Q: What is the target, and how does the starting design sit on it?

A: The target is a cupin domain-containing protein from Dyella, possibly just one domain of it, and the binder is an antibody Fv. Structures and outcomes here are all computer predictions, with no assay behind them.

Q: The sequences are these.

Target: MEVILVVYQPGVSAPPHHHSVAGLNYVLEGSAESAYGKDAPKLYRAGETFQDLPGVPHTVFRNADAHKVLRFLIFANVHSDQPYTIAD

Starting design: VH: EVQLVESGGGLVKPGGSLRLSCAASGFSSNIDILHWVRQAPGKGLEWVSSINLFNGQIYYADSVKGRFTISRDNSGNSLFLQMNSLRVEDTAVYYCARTPNRITLSSSSSDKINWGQGTLVTVSS VL: QSVLTQTPSASGTPGQRVTISCSGSRSKTDLLGVYWFQQFPGAAPQLLIYRNDKRPSGVPARFSGSKSDTSASLAISGLRSEDEAHYYCAALDIDYSRLVFGGGTKVTVL

Co-folded model of the target and the binder:
């Protein structure tokens, strides 16, 4: 089990990607906008969670706030020689 | 085991350019942070730039913004520092370094910081 | 911005205990903690301490780290002439993926 600390500066987006293993995302501060596949994006705030599933396209992920950092944790069993995030 | 080997240092005149390379292996390319750190002769350690391998975010020290560019190749095995408009005060040994941005619940070689041996850049008339 | 402040020098005779302090505005509750490095002239820094008080394999037990509310310390017990070097504390500013260094402490063995 690994705990990954992630910070996105205001307005930063990830390019489309997918994940090699499942991960539980827990928002510590700020707000994240996240969507998978063809689903509409959802907003997640501090204390809320969302789950990455292996192989599922993570089509939208960004810091939804123009002024505040997004800080969140990822709980995942990442193998030492596998990337958690794979670009699409 | 994490290994970092820098290259590309040399003598260059003010206003010139140089490209540093760091061959990197033995780490998870998606959850670590790679840094350039420099040390001018007789001075302390100064952080220069980093790339977060998890989300691709890039940061620069104010002293190098607009002049230096950090990048990596598509394979993820190499880190680069393109240095343009070099000044005498950029003279230093340049190190590649790796830091974690995670905690593991097992024995923690991933929690350490790893350094390369450094490459010397001299900016002189 | 985070700033780490170190005493610029320290000295001792062989066998003595030397303590180096590192203080700053950053939180001491960061998950990654404080790092300490030893650097000899002409060489790369070498990791002595990580996560405030952990020693990597191969680092002698006479090097120890500790943390209080707002500061960290490196202690060298049983000081030896080969301990004459520069010592740096560091921490990771996760918000900017940036290493923050103290100014360094030169340890002189008298």
């Amino acid at each position: 089990m690994e705990v990954i600390l992630v910070v996105y500066q205001p307005g930063v987006s990830a390019p489309p990607h997918h994940h090699s293993v499942a991960g539980l995302n827990y928002v510590l501060e700020g707000s994240a906008e996240s969507a998978y596949g063809k689903d509409a994006p959802k907003l997640y705030r501090a204390g809320e969670t969302f789950q990455d599933l292996p192989g599922v396209p993570h089509t939208v992920f960004r810091n939804a706030d123009a002024h505040k950092v997004l800080r969140f944790l990822i709980f995942a069993n990442v193998h030492s020689d596998q990337p958690y995030t794979i670009a699409d | 085991e994490v290994q970092l080997v820098e290259s590309g240092g040399g003598l260059v005149k003010p206003g010139g350019s140089l490209r540093l390379s760091c061959a990197a292996s033995g780490f998870s390319s998606n959850i670590d942070i790679l840094h350039w750190v420099r040390q001018a002769p007789g001075k302390g350690l100064e952080w220069v730039s980093s790339i977060n391998l998890f989300n691709g975010q890039i940061y620069y020290a104010d002293s190098v913004k607009g002049r230096f560019t950090i990048s990596r190749d598509n394979s993820g095995n190499s880190l680069f520092l393109q240095m343009n408009s070099l000044r005498v005060e950029d003279t230093a040994v340049y190190y590649c370094a790796r830091t974690p941005n995670r905690i593991t619940l097992s024995s923690s070689s991933s929690d350490k910081i790893n350094w390369g041996q450094g490459t010397l850049v001299t900016v002189s008339s | 911005q985070s700033v780490l402040t170190q005493t610029p020098s320290a000295s001792g005779t062989p066998g003595q205990r030397v303590t180096i302090s590192c203080s700053g505005s950053r939180s001491k509750t960061d998950l990654l903690g404080v790092y300490w490095f030893q650097q000899f002239p002409g060489a790369a820094p070498q990791l002595l301490i990580y996560r405030n008080d952990k020693r990597p394999s191969g680092v002698p037990a006479r090097f120890s780290g500790s943390k209080s509310d707002t500061s960290a310390s490196l202690a060298i017990s049983g000081l030896r002439s080969e301990d004459e070097a520069h010592y740096y504390c560091a921490a990771l500013d996760i918000d900017y993926s940036r290493l923050v260094f103290g100014g360094g402490t030169k340890v002189t063995v008298l």

Where do they meet?

A: Numbering is sequential along each chain; binder residues carry VH or VL, and all others are the target's. CDR-H3 runs along the target's first strand, with backbone hydrogen bonds to Val3 and Leu5 and a salt bridge from VH Arg102 to Glu2. CDR-H2 covers Ile4 and Val6 through Gln9, CDR-H1 reaches Pro83 and Thr85, and VL Asp95 bonds to Gln9's backbone and pairs with Arg71.

Q: The first round puts glutamine in place of VH Tyr59, which packs on Gln9, and arginine in place of VL Tyr96, which grazes it. What happens?

A: Computed binding is essentially unchanged, so the starting design stays the current lead. Both new residues only brush Gln9, and the pose shifts, moving VH Phe54 from Ile4 and Val6 toward Ala14, Pro15 and Thr85. New contacts may offset those lost.

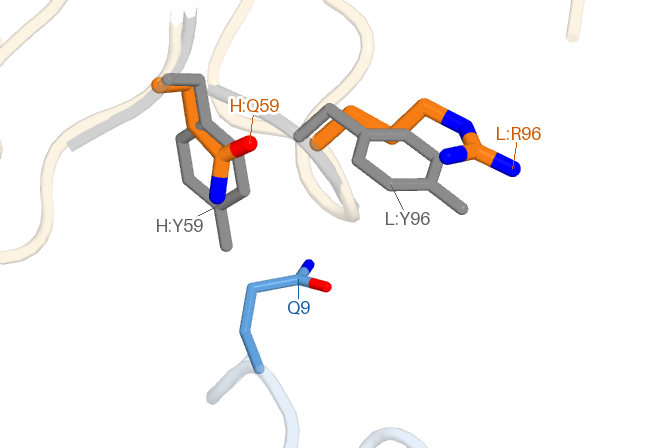
VH Gln59 and VL Arg96 by Gln9, with the old binder laid onto the new pose; old side chains are gray, new ones orange and target residues blue. In every panel, a dashed line is a polar contact in that particular model; the discussion ignores those that don't recur across predictions.

Q: What about tyrosine in place of VH Gln57 and methionine in place of VH Ile103? The originals bond to the backbones of Val7 and Val3, respectively.

A: That is a large predicted loss. No reliable pose emerges, so contacts cannot explain it.

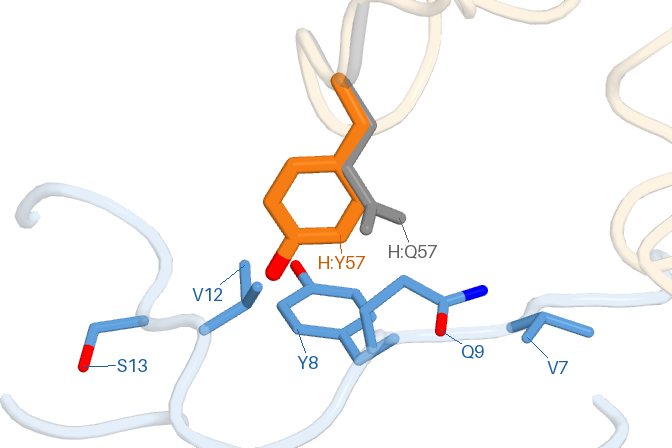
Tyrosine in place of VH Gln57, laid onto the earlier pose near Val7, Tyr8 and Val12.

Q: VH Phe54 packs on Ile4, Val6, Ile74 and Tyr84, while VH Asn55 bonds to Val7's backbone and touches Tyr8. How do valine in place of the first and threonine in place of the second fare?

A: Computed binding goes up sharply, and this becomes the current lead. VH Val54 makes a backbone hydrogen bond to Thr85, and VH Thr55 packs on Tyr8. Compact, beta-branched residues may let the loop settle better, though the two replacements share the credit.

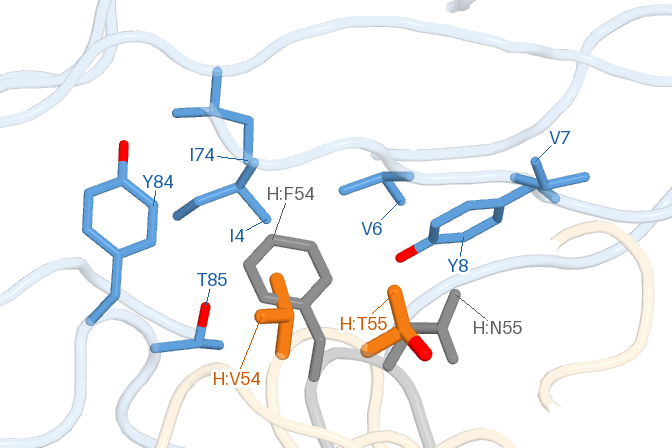
VH Val54 and VH Thr55 amid Ile4, Val6, Tyr8, Tyr84 and Thr85.

Q: In the current lead, VH Asn101 bonds to Leu5's backbone and VL Tyr96 packs on Gln9. Suppose valine goes in place of the asparagine and serine in place of the tyrosine?

A: A predicted loss follows. VH Val101 still bonds to Leu5 through its backbone, but VL Ser96 has no lasting contact, and VH Val54 loses its bond to Thr85. Added packing on Val6 and Val7 apparently does not compensate.

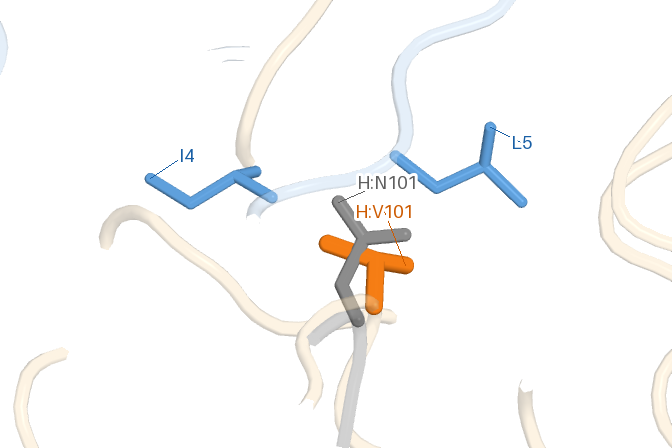
Valine in place of VH Asn101, beside Ile4 and Leu5.

Q: And tyrosine in place of both VH Gln57, now just skimming Val7, Tyr8 and Val12, and VH Arg102, which packs on Glu2 and Ile4 and pairs with Glu2's charge?

A: Computed binding goes down. VH Tyr57 packs on Val12, and VH Tyr102 keeps the packing but not the salt bridge. The missing charge could matter, but neither replacement is isolated.

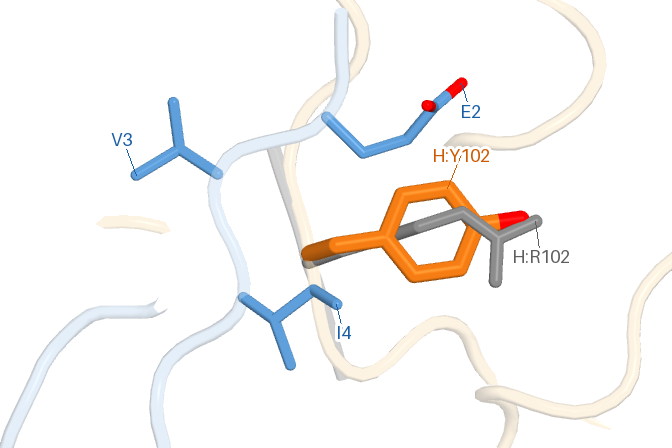
Tyrosine in place of VH Arg102, near Glu2, Val3 and Ile4.

Q: Take alanine in place of VH Thr55, which rests on Tyr8, with serine in place of VH Thr104, which brushes Met1 and Glu2. What is the result?

A: The pair brings a predicted loss. VH Ala55 only grazes Val6 and Tyr8, and VH Ser104 holds no contact, although VH Val54 picks up Ile4. Alanine is probably too short to cover Tyr8.

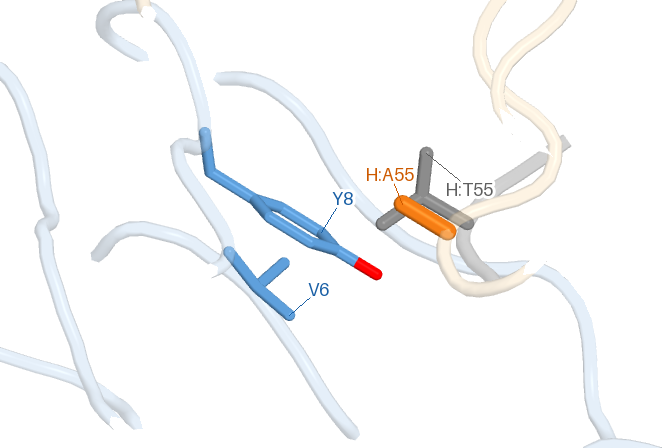
Alanine in place of VH Thr55, by Val6 and Tyr8.

Q: What of lysine in place of VH Ile103, backbone-bonded to Val3, and asparagine in place of VL Tyr96, packed on Gln9?

A: Computed binding goes down steeply. VL Asn96 hydrogen-bonds to Gln9, but VH Lys103 hardly reaches Val3, and VH Arg102 stops packing on Glu2. Isoleucine favors an extended backbone, so replacing it may loosen the strand pairing.

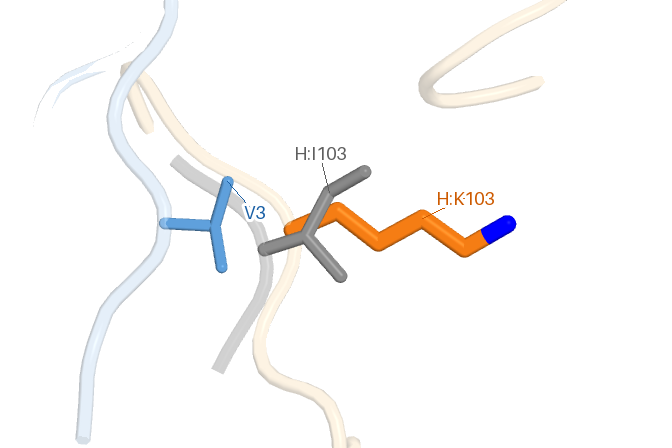
Lysine in place of VH Ile103, next to Val3.

Q: VH Ile31 packs on Glu2, Ile4 and Val78. What if asparagine goes in its place, with arginine in place of VH Asn101, Leu5's partner?

A: The predicted loss is large, and the binder finds no dependable position. A polar residue on a largely hydrophobic patch and a long charged one beside the strand are both plausible causes.

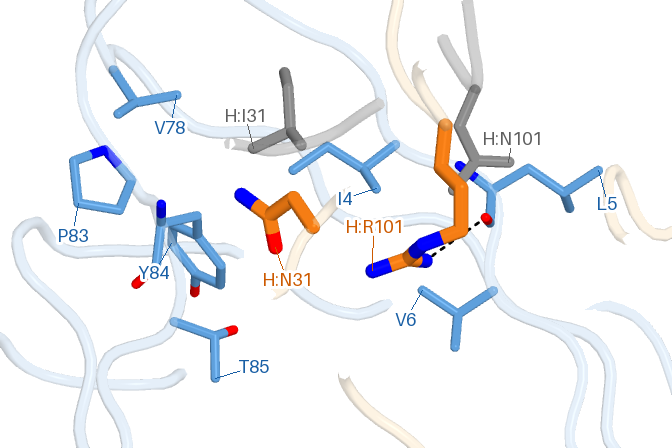
VH Asn31 and VH Arg101 with Ile4, Leu5, Val6 and Val78.

Q: How about tryptophan in place of VH Asn101 and valine in place of VL Tyr96, the contacts for Leu5 and Gln9?

A: Computed binding goes down a long way. VH Trp101 packs on Val6 and Tyr8, VL Val96 has no stable contact, and the pose shifts. VH Ile103 now pairs with Leu5 and VH Leu105 with Val3, while CDR-H1 loses Ile4, Val78 and Pro83. The bulky ring may push the loop two residues out of register.

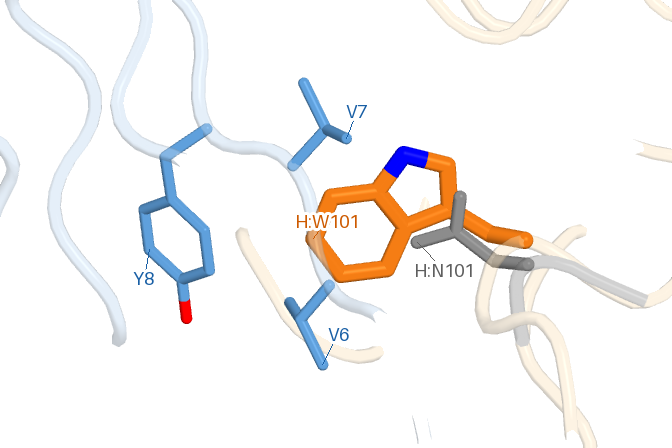
Tryptophan in place of VH Asn101 by Val6, Val7 and Tyr8, with the old binder laid onto the new pose.

Q: Now serine goes in place of VH Val54, bonded to Thr85, and asparagine in place of VH Thr55, packed on Tyr8. How does that compare?

A: It gives a large predicted loss, with no trustworthy pose. VH Asn55 is tolerated beside the original phenylalanine, so this hydrophobic patch may need a nonpolar residue at VH position 54.

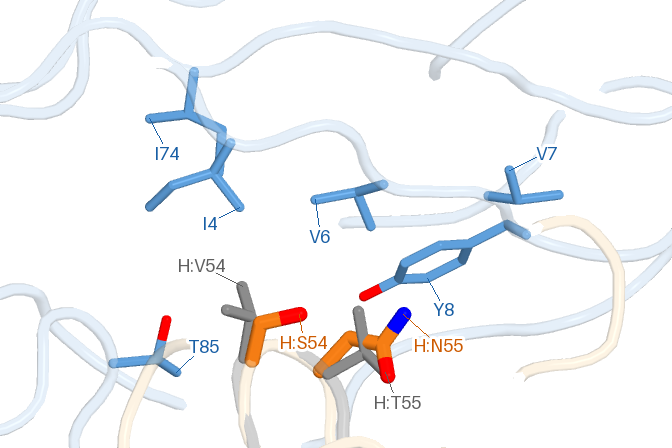
VH Ser54 and VH Asn55 near Ile4, Val6, Tyr8 and Thr85.

Q: What comes of glutamine in place of VH Asn101, at Leu5, and glycine in place of VL Tyr96, at Gln9?

A: A heavy predicted loss. VH Gln101 packs on Ile4 and bonds to Leu5's backbone, but VL Gly96 merely grazes Val7. VL Asp95 loses both Gln9 and Arg71, and VL Ile94 leaves Leu5, suggesting that flexible glycine unsettles CDR-L3.

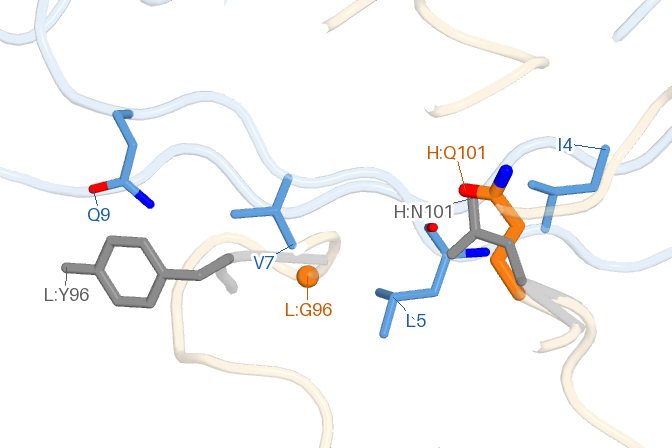
VH Gln101 and VL Gly96 with Ile4, Leu5, Val7 and Gln9.

Q: And at those same contacts, glutamine in place of VH Asn101 with phenylalanine in place of VL Tyr96?

A: Computed binding again goes down sharply, this time without a credible pose. Keeping the ring is not enough, which casts suspicion on the glutamine, though the missing hydroxyl could also matter.

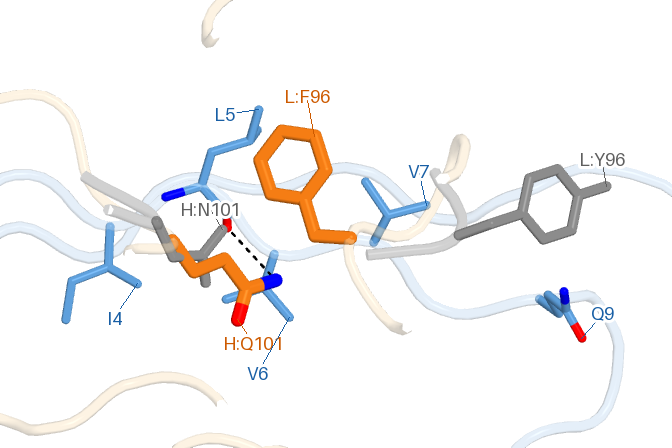
VH Gln101 and VL Phe96 near Ile4, Leu5, Val7 and Gln9.

Q: VH Ser28 skims His79 and Ser80, and VH Asn30 packs on Pro83. What does threonine in place of the serine do, with histidine in place of the asparagine?

A: It yields a predicted gain, and both are carried forward. VH Thr28 only brushes Ser80, while VH His30 spreads over Asp81, Gln82 and Pro83. The ring's wider coverage of this loop is the likelier reason.

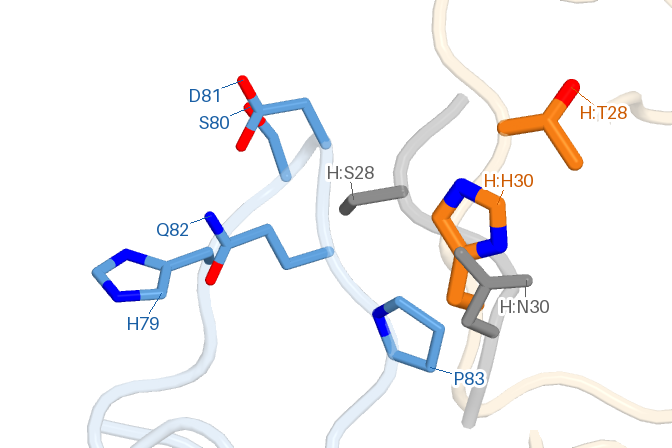
VH Thr28 and VH His30 along the loop from His79 to Pro83.

Q: What about tyrosine in place of VH His30, on that loop, and in place of VH Arg102, which holds Glu2 and Ile4?

A: Computed binding stays about level, and neither is kept. VH Tyr30 adds Ser80, VH Tyr102 packs on Glu2 and Ile4, and VH Thr104 gains a hydrogen bond to Glu2. These may make up for the salt bridge, which looks dispensable here.

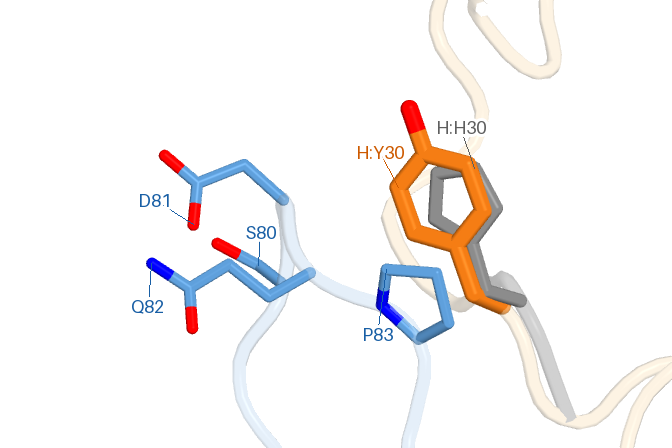
Tyrosine in place of VH His30, beside Ser80, Asp81, Gln82 and Pro83.

Q: VH Gly56 has no regular contact, and VH Gln57 grazes Val7, Tyr8 and Val12. What follows from leucine in place of the glycine and phenylalanine in place of the glutamine?

A: Computed binding goes up, making this the current lead. VH Leu56 packs on Thr85 and Ala87, and VH Phe57 on Tyr8, Val12 and Ala14. VH Thr55 leaves Tyr8, while VH Ile31 and VH Val54 gain Tyr84. The pair probably buries more nonpolar surface. Tyrosine at VH position 57 appears only in losing pairs, so its hydroxyl or its partners may be responsible there.

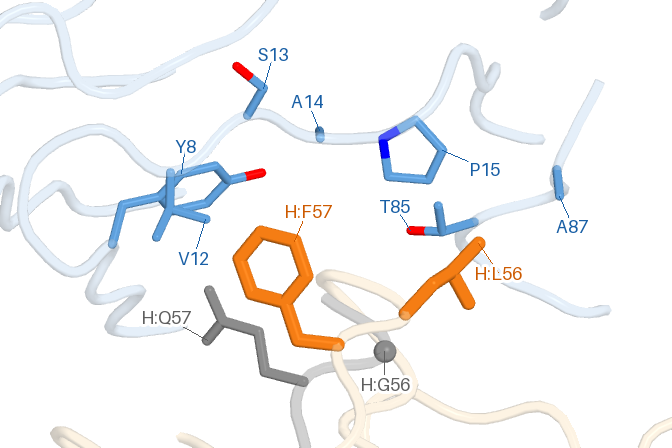
VH Leu56 and VH Phe57 with Tyr8, Val12, Ala14, Thr85 and Ala87.

Q: In this lead, VH His30 only brushes His79 and Gln82, and VH Thr104 has no persistent contact. How does asparagine in place of the histidine fare, with serine in place of the threonine?

A: There is no clear predicted change, so the current lead stands. VH Asn30 bonds to the backbones of Ser80 and Gln82 and packs on Gln82 and Pro83, while VH Ser104 stays unengaged. Exposed hydrogen bonds may add little, since they compete with water.

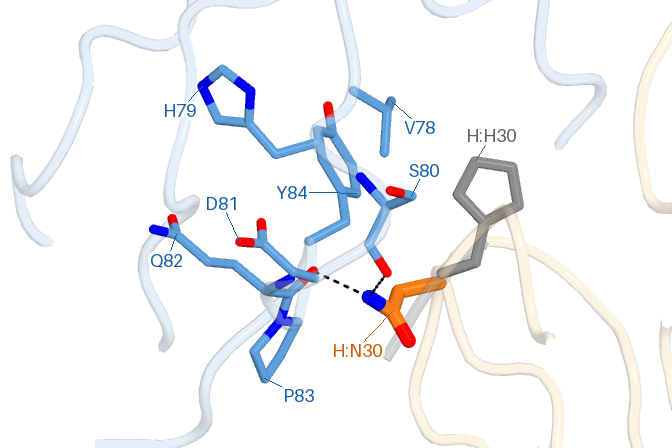
Asparagine in place of VH His30, near Ser80, Gln82 and Pro83.

Q: What about methionine in place of VL Leu31, which grazes Leu5, and asparagine in place of VL Leu32, which has no consistent contact?

A: The result is a predicted gain, and both are kept. VL Met31 packs on Leu5 as VL Ile94 leaves it, and VL Asn32 stays off the target. Methionine's flexible reach may fit better, though the asparagine could help indirectly.

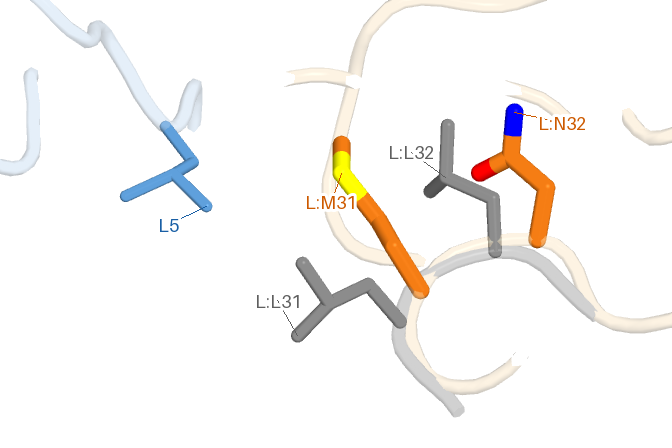
VL Met31 and VL Asn32, with Leu5.

Q: Which design is best overall?

A: That one, with a confidently modelled interface and a large predicted gain over the start. It carries VH Thr28, VH His30, VH Val54, VH Thr55, VH Leu56, VH Phe57, VL Met31 and VL Asn32.

Final design: VH: EVQLVESGGGLVKPGGSLRLSCAASGFTSHIDILHWVRQAPGKGLEWVSSINLVTLFIYYADSVKGRFTISRDNSGNSLFLQMNSLRVEDTAVYYCARTPNRITLSSSSSDKINWGQGTLVTVSS VL: QSVLTQTPSASGTPGQRVTISCSGSRSKTDMNGVYWFQQFPGAAPQLLIYRNDKRPSGVPARFSGSKSDTSASLAISGLRSEDEAHYYCAALDIDYSRLVFGGGTKVTVL

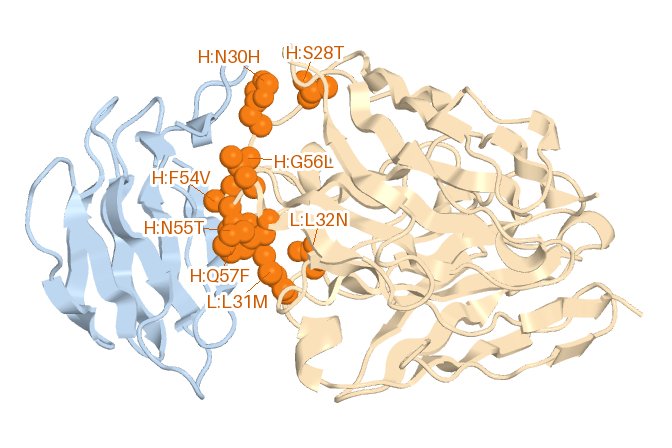
The whole final complex, target pale blue and binder pale orange, with side chains that differ from the start as orange spheres.

Q: What does this target want from a binder?

A: The predictions favor backbone pairing along its first strand, surrounded by nonpolar packing. That means VH Ile103 on Val3 and Leu5, VH Ile31 and compact VH Val54 on Ile4 and Tyr84, aliphatic VH Leu56 on Thr85 and Ala87, aromatic VH Phe57 on Tyr8 and Val12 through Ala14, and VL Met31 on Leu5. Polar contacts sit at the edges: VH Arg102 at Glu2, VL Asp95 at Arg71 and VL Tyr96 at Gln9. VH position 30 accepts histidine, tyrosine or asparagine against the loop around Pro83.

Since replacements come in pairs, the cautions are inferences. The predictions disfavor replacing VH Asn101 or VH Ile103, putting polar residues at VH positions 31 and 54, and shrinking VH Thr55 or VL Tyr96.